The binder covered a patch on a bacterial ASCH domain-containing protein, made up of an exposed strand near the start of the chain, a lysine-bearing loop with its neighboring strands, and part of a helix. Structures were modelled, and whether a mutation strengthened, weakened or preserved binding was likewise computed rather than measured.

Target sequence: MLIPRALLDRIGGGEVTLAFRRWVKPTVKTGGTLKTAIGVLDIVRVEETAAESITEADAVSAGAPSLAVLLGELERRTGTLYRIELAYREPDPRIALREDDELSDEEFRGLAKRLHGMDQRAAGGAWTRRVLTGIERHPMQAAGDLAAQLGFEKEWLKTHVRKLKNLGLTVSHHPGYTLSPRGRTVLARLGR

Starting binder, a 63-residue minibinder: GILEINKYEDDYTLTYVMDYRGKHYEFHGSIDEDDVKSEQHLAELMQELLNELADDLYPIFNQ

A model of the two together, with the target as the first chain:
Amino acid sequence: MLIPRALLDRIGGGEVTLAFRRWVKPTVKTGGTLKTAIGVLDIVRVEETAAESITEADAVSAGAPSLAVLLGELERRTGTLYRIELAYREPDPRIALREDDELSDEEFRGLAKRLHGMDQRAAGGAWTRRVLTGIERHPMQAAGDLAAQLGFEKEWLKTHVRKLKNLGLTVSHHPGYTLSPRGRTVLARLGR
Amino acid sequence: GILEINKYEDDYTLTYVMDYRGKHYEFHGSIDEDDVKSEQHLAELMQELLNELADDLYPIFNQ
């Protein structure tokens, strides 16, 4: 099941508890789980349904702007219509460091001091905030393209992003990078 | 945009991220390895995720 990040955050907050999907092949089953960027979701129930049985209250619980918008989107899809009941369970413990976005003032000061030290040692000047901001604005952009945009050499960027990854601030992909939840919190608190 | 498909910590994942007209869009999908019955079933499930992505992107590009 594919979920927009904005919808994931609302599922984690308990605001969104339903999904409606039209599938040829169901991607989830009753009693199953999904590991997501916010942690583990429980698939409480998956059942076939009909468009005429979907209410405005259901559309609200699914995070749709309205029933009319939801039905319009489902009409464009092929397959059987499913009603999925969702619940947020817990963060995935296998990615806990990257998903640890709660920082004490002491923990933040330690990270900020490390980042400042990295910036002081850099021959080309301060770079940590520029790189974090660049990754935030251009997620998964290939390292060569990101480096050119930021004014860095490609291999220099790859080496220095690895240092940020070791602090739990970035996630490496093929291609490019994203900020972890911890990285987003750190960047926001650095204050610019 | 950037599409990534990986096997990550015993799950098959799909992530799509883009910036479009000043807005950030991020989509996440996963398939529990325990739900996969065969290589062909995995391919079908990945195709369903890609179809969902295409359908979610359509209104963003046609607003």

The binder's third strand paired with the target's backbone at Ile3 and Arg5, while its helix lay across target Met1, Leu2 and the stretch from Trp23 to Thr27. Each mutant was compared with the working design, the best found up to that point.

## Mutant 1

D11W+H28A+E44Q+E52M replaced four interface residues. Asp11 and Glu44 had formed salt bridges with target Lys35 and Lys25, and His28 had rested on target Arg5, Leu8 and Ala37. Glu52 had bridged to target Arg21 and hydrogen-bonded to Trp23 and the Leu2 backbone. The binder was predicted to bind far less avidly, and could not be placed reliably. Removing three charge pairs and a packing side chain together was probably too much.

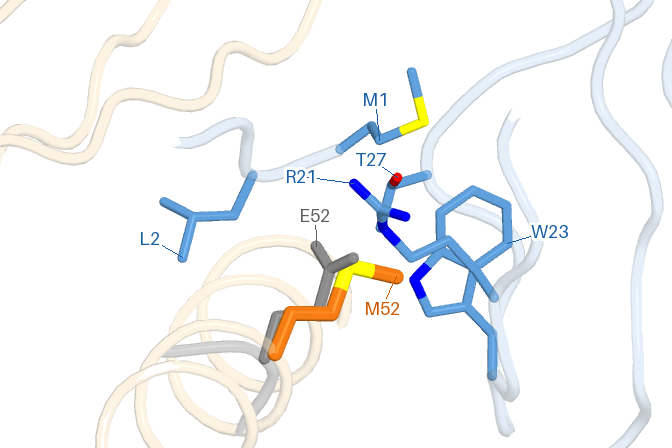
E52M laid onto the earlier pose, with the old side chain gray, the new one orange and target Met1, Leu2, Arg21, Trp23 and Thr27 blue. Only one of the repeated predictions is pictured each time, with dashes for its possible hydrogen bonds; the text counts only contacts that most of the models share.

## Mutant 2

E4D shortened a first-strand residue with no lasting target contact. Predicted affinity stayed level with the working design. Asp4 also made no contact, and although the pose shifted, target Arg77 merely traded binder Asp56 for Glu48 as its partner.

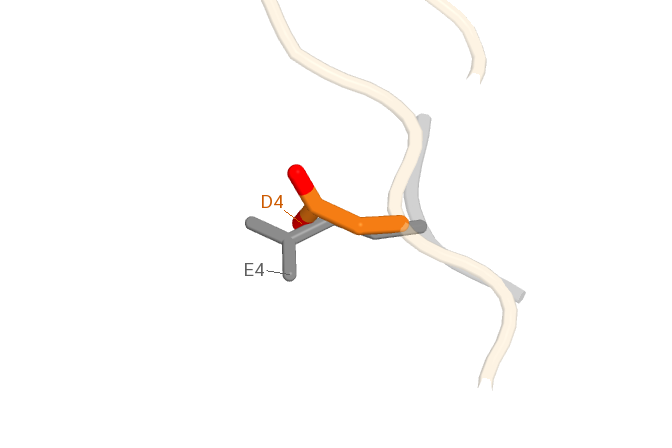
E4D, with no target residue near enough to draw.

## Mutant 3

In E9R+H24L+D32A+L53M, Glu9 and Asp32 had grazed target Ile95 and Thr33, His24 had been free, and Leu53 had packed against target Leu2. The computed effect was unfavorable. Met53 kept the Leu2 contact, but in a shifted pose Arg9 lay near target Arg94, where repulsion may have contributed.

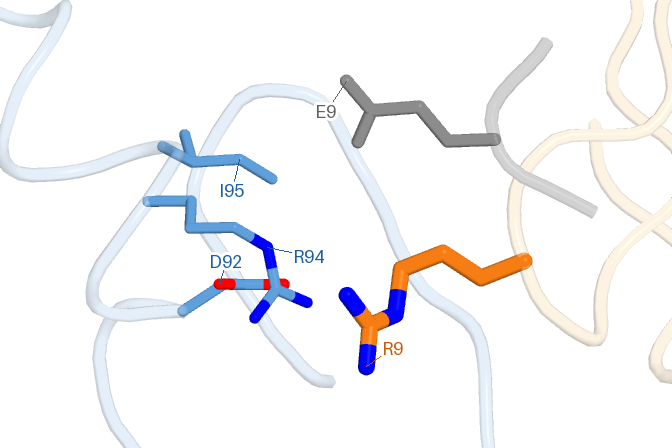
E9R beside target Asp92, Arg94 and Ile95.

## Mutant 4

S30F altered a third-strand serine that had hydrogen-bonded to the backbone of target Lys35. Binding was predicted to persist about unchanged. The binder shifted, and Phe30 packed against target Ile3, Leu34 and Thr36 while its backbone paired with Met1. These gains may simply have offset the lost hydroxyl bond.

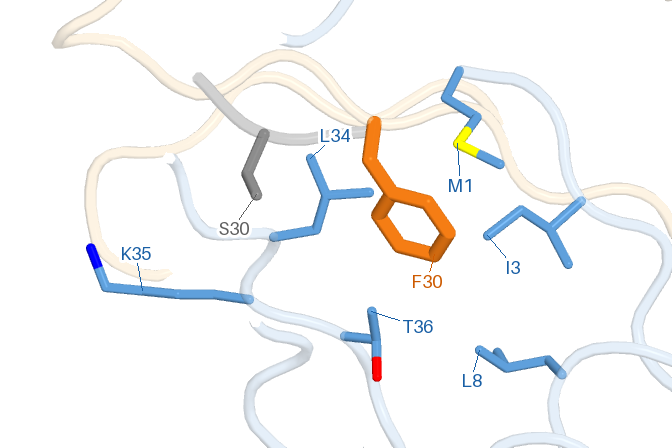
S30F among target Met1, Ile3, Leu8, Leu34, Lys35 and Thr36.

## Mutant 5

E9Y+H24M changed Glu9, which had brushed target Ile95, and His24, which had no steady partner. The mutant performed worse than the working design in the prediction. Neither new residue engaged the target, and binder Glu48 stopped packing on target Lys25, a small change that hardly explained the result.

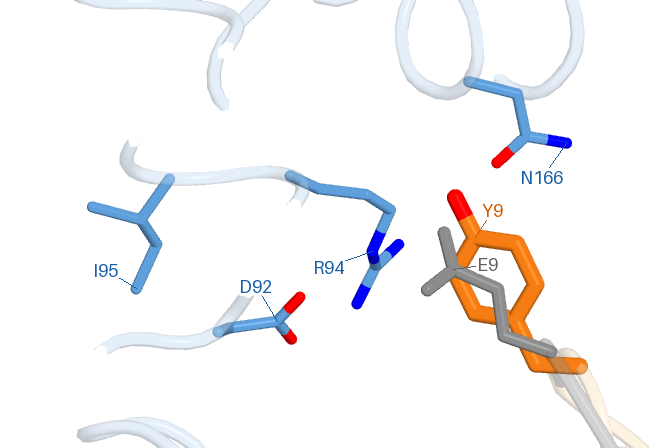
E9Y near target Asp92, Arg94, Ile95 and Asn166.

## Mutant 6

D11N neutralized the second-strand aspartate that had formed a salt bridge with target Lys35. It was expected to come out ahead, and became the working design. Asn11 still packed on Lys35, and in a shifted pose binder Ser30 gained a backbone hydrogen bond with target Met1. Extended strand pairing may have outweighed an exposed charge pair, although the same bond had appeared in mutants 3 and 4 without a net benefit.

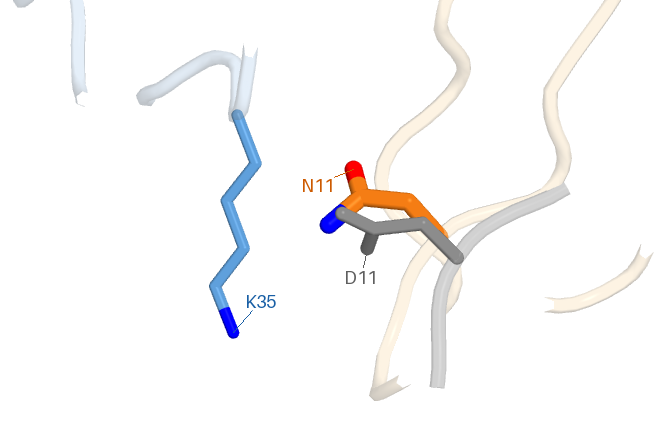
D11N beside target Lys35.

## Mutant 7

L14F+F27K+G29A+E48Q centered on the region around target Leu2, which Leu14 and Gly29 had touched lightly. Phe27 had covered target Leu2 and Pro4, while Glu48 had lain along target residues 23 to 27, bonding to the Val24 and Lys25 backbones. Much less avid binding was predicted. The pose moved, Lys27 lost Pro4, and Gln48 retained only Thr27 and the Lys25 bond. Weakening both the nonpolar patch and the grip on the loop was the likely cause.

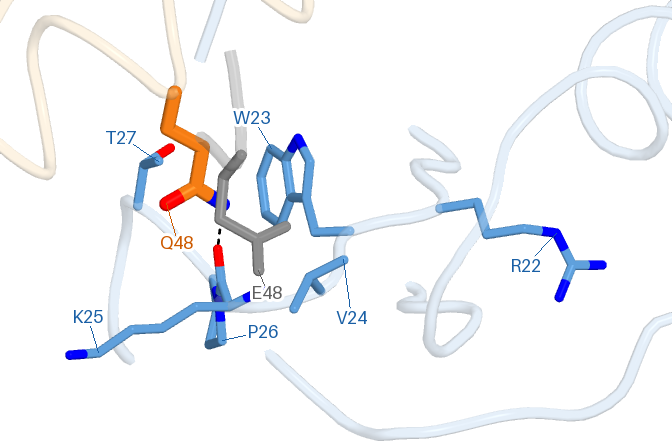
E48Q along target Arg22 through Thr27.

## Mutant 8

E26M+F27T+S30D+E33W altered three residues of the pairing strand and an uninvolved loop glutamate. Glu26 had bridged to target Arg5, Phe27 had covered Leu2 and Pro4, and Ser30 had contacted Met1, Leu34 and Lys35. Predicted affinity sank far below the working design, and no dependable pose emerged. Strand pairing probably needed the support of these side chains, though no single culprit could be identified.

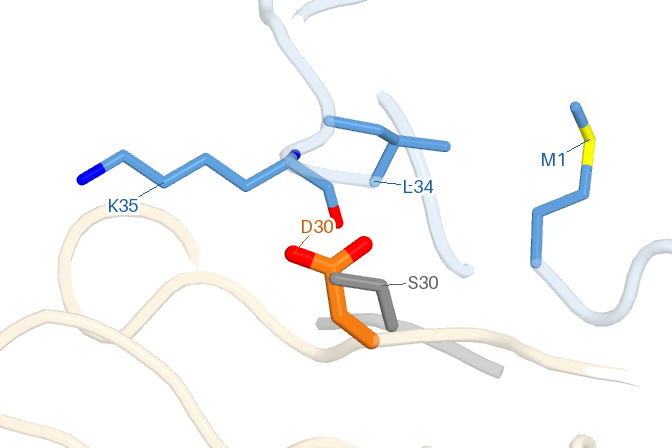
S30D laid onto the earlier pose, near target Met1, Leu34 and Lys35.

## Mutant 9

K7G+E44A+L45K+Y58K mainly changed the helix. Glu44 had paired with target Lys25, Leu45 and Tyr58 had leaned on target Thr27 and Arg76, and Lys7 had skimmed target Lys158. The modelled effect on binding was unfavorable. Only Lys45 kept even a faint contact, and as the pose shifted, binder Glu48 lost both bonds to the target's loop backbone. Removing an acid and adding a lysine probably suited this positively charged loop poorly.

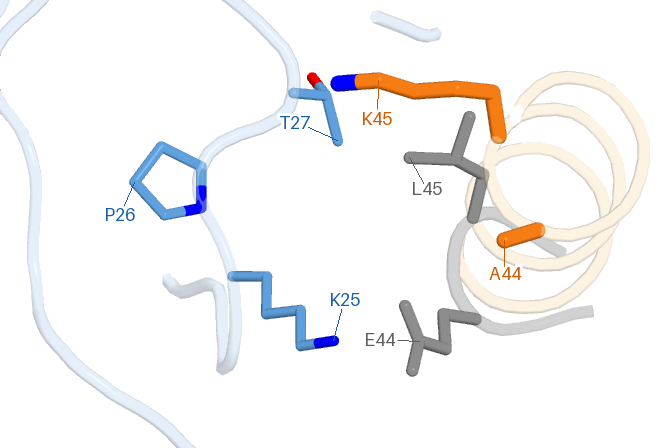
L45K and E44A facing target Lys25, Pro26 and Thr27.

## Mutant 10

D34K+P59K replaced loop residue Asp34, which had bridged to target Arg162, and helix residue Pro59, which had just reached target Arg76. Predicted binding improved, and both mutations were carried forward. Lys34 had no steady partner, but Lys59 formed a salt bridge with target Glu73, and binder Asp55 gained one with Arg76. Better charge matching along the target helix was a plausible reason, as was removing a helix-straining proline, though neither mutation was tried alone.

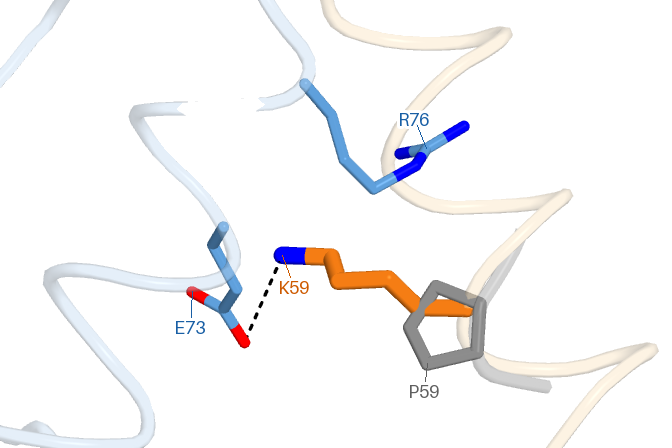
P59K beside target Glu73 and Arg76.

## Mutant 11

N11D+K59P restored two original residues, replacing Asn11, which had packed on target Lys35, and Lys59, the partner of target Glu73. The mutant was computed to perform worse than the working design. Asp11 bonded to the Lys35 backbone and binder Glu9 bridged to target Arg94, but the salt bridges to Glu73 and Arg76 disappeared. This fitted the earlier gains without separating the two positions.

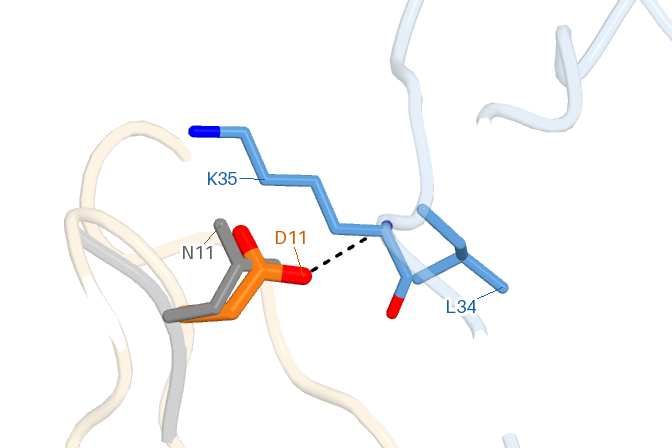
N11D near target Leu34 and Lys35.

## Mutant 12

N51Y enlarged a helix residue at the fringe of target Arg77. It was expected to come out level with the working design and was not kept. Tyr51 made the same glancing contact, suggesting that the ring found little surface to cover.

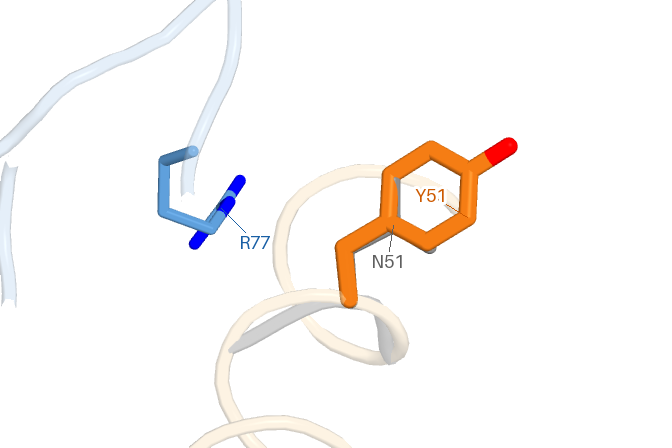
N51Y beside target Arg77.

## Mutant 13

In V17T+H28Y+K37E+L49M, Val17 and Lys37 had lacked steady contacts, His28 had rested on target Arg5, Leu8 and Ala37, and Leu49 on target Met1 and Leu2. The binder was predicted to bind more avidly, and all four mutations entered the working design. Tyr28 kept the same partners, Met49 packed only on Met1, and Thr17 stayed free. Glu37 took over a salt bridge to target Lys29 from binder Asp35, while binder Asn11 and Asp32 gained hydrogen bonds to target Thr33. The charge reversal, the larger ring and the added bonds may each have helped.

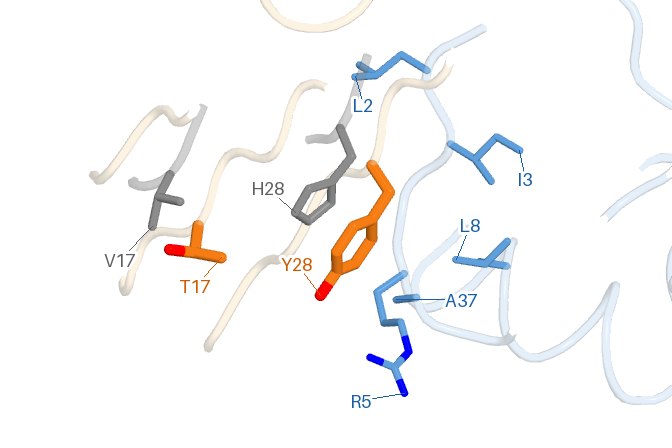
H28Y and V17T, with target Leu2, Ile3, Arg5, Leu8 and Ala37.

## Mutant 14

Y28I+L53F exchanged the ring lying on target Arg5, Leu8 and Ala37, and the leucine touching target Leu2. Predicted affinity fell below the working design. Ile28 preserved the backbone pairing but touched Thr36 instead of Ala37, and Phe53 still met Leu2. With contacts so similar, poorer shape fit at either site was only a possibility.

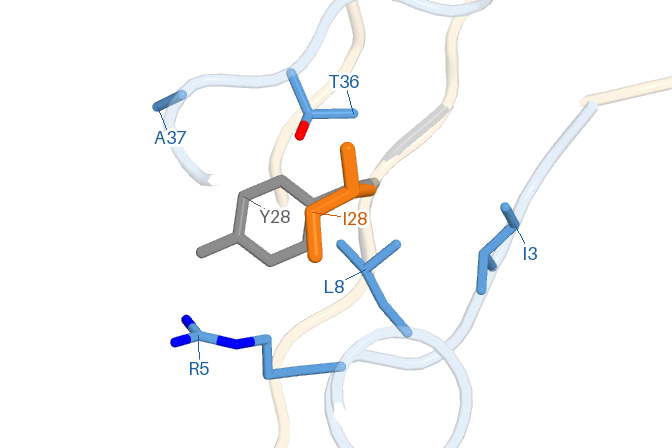
Y28I among target Ile3, Arg5, Leu8, Thr36 and Ala37.

## Mutant 15

In E9D+T13S+F27V+D56K, Glu9 had packed on target Lys35 and Thr13 had brushed it. Phe27 had covered target Leu2 and Pro4, which Asp56 had only grazed. The computed effect was strongly unfavorable. Val27 lost Pro4, Lys56 came close to target Arg21, and the bond between binder Ser30 and target Met1 vanished. Reduced nonpolar cover and charge repulsion probably acted together.

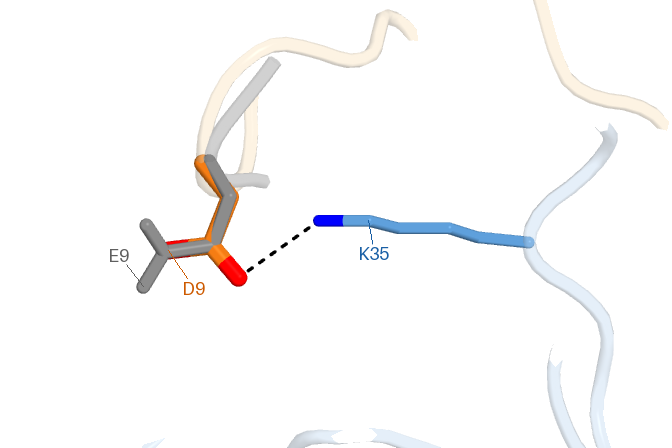
E9D beside target Lys35.

## Mutant 16

E9D+F27E again shortened Glu9, next to target Lys35, and put an acid in place of the ring over target Leu2 and Pro4. Binding was predicted to deteriorate. Asp9 made a backbone hydrogen bond to Lys35 and Glu27 kept both neighbors, but the bonds to target Thr33 were lost. A carboxylate against nonpolar side chains was probably costly, although Asp9 could have shared the blame.

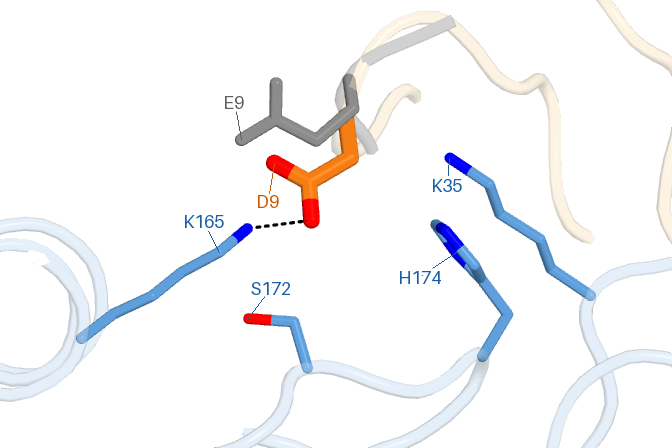
E9D with target Lys35, Lys165, Ser172 and His174.

## Mutant 17

E9Q+E44M+L53E+K59M changed Glu9 and Leu53, which had packed on target Lys35 and Leu2, and Glu44 and Lys59, which had bridged to target Lys25 and Glu73. The mutant performed far worse than the working design in the prediction, with no convincing placement. Losing two salt bridges while setting a charge against Leu2 probably undermined the helix's hold.

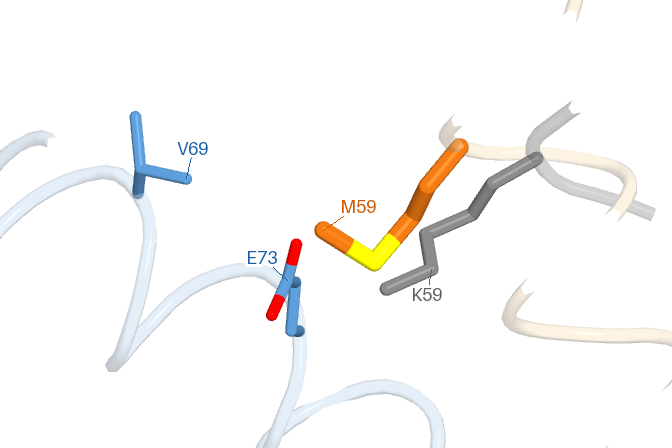
K59M laid onto the earlier pose, near target Val69 and Glu73.

## What the target favored

The best design was mutant 13, which carried D11N+V17T+H28Y+D34K+K37E+L49M+P59K relative to the start. It was predicted to bind far better than the starting binder, through a confidently modelled interface.

Final binder: GILEINKYEDNYTLTYTMDYRGKHYEFYGSIDEKDVESEQHLAELMQEMLNELADDLYKIFNQ

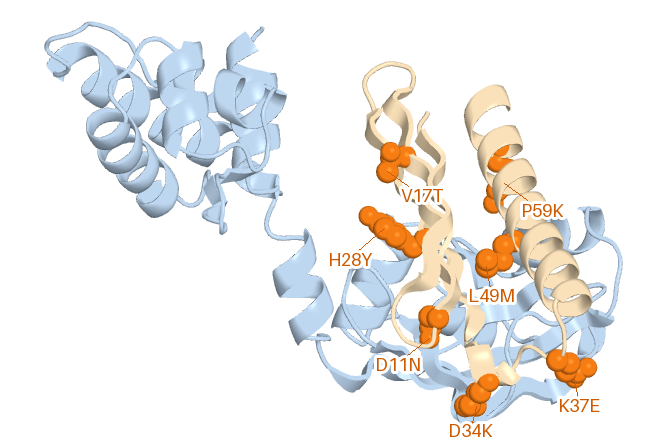
The final complex, with the target pale blue, the binder pale orange and side chains differing from the start as orange spheres.

The predictions favored a strand that paired with target Met1, Ile3 and Arg5 through binder positions 30, 28 and 26. Its supporting side chains were an acid at 26 for target Arg5, phenylalanine at 27 over Leu2 and Pro4, and an aromatic ring at 28. Position 30 accepted serine or phenylalanine. Nearby, neutral Asn11 was preferred to aspartate, the only gain traced to a single mutation.

On the helix, the favored pattern was nonpolar Leu45, Met49 and Leu53 against target Thr27, Met1 and Leu2. Around them, binder Glu44, Glu48, Glu52 and Asp55 met target Lys25, the loop backbone, Arg21 and Arg77, with loop residue Glu37 reaching Lys29. Lys59 supplied the opposite charge for target Glu73.

The predictions argued against shrinking or charging Phe27, putting an acid at 53, stripping the helix of its salt bridges, and placing positive charges near target Arg21, Lys25 or Arg94. Every mutant that replaced Glu9 also fared worse. Because these warnings came from combined mutations, they applied more firmly to the overall pattern than to any one residue.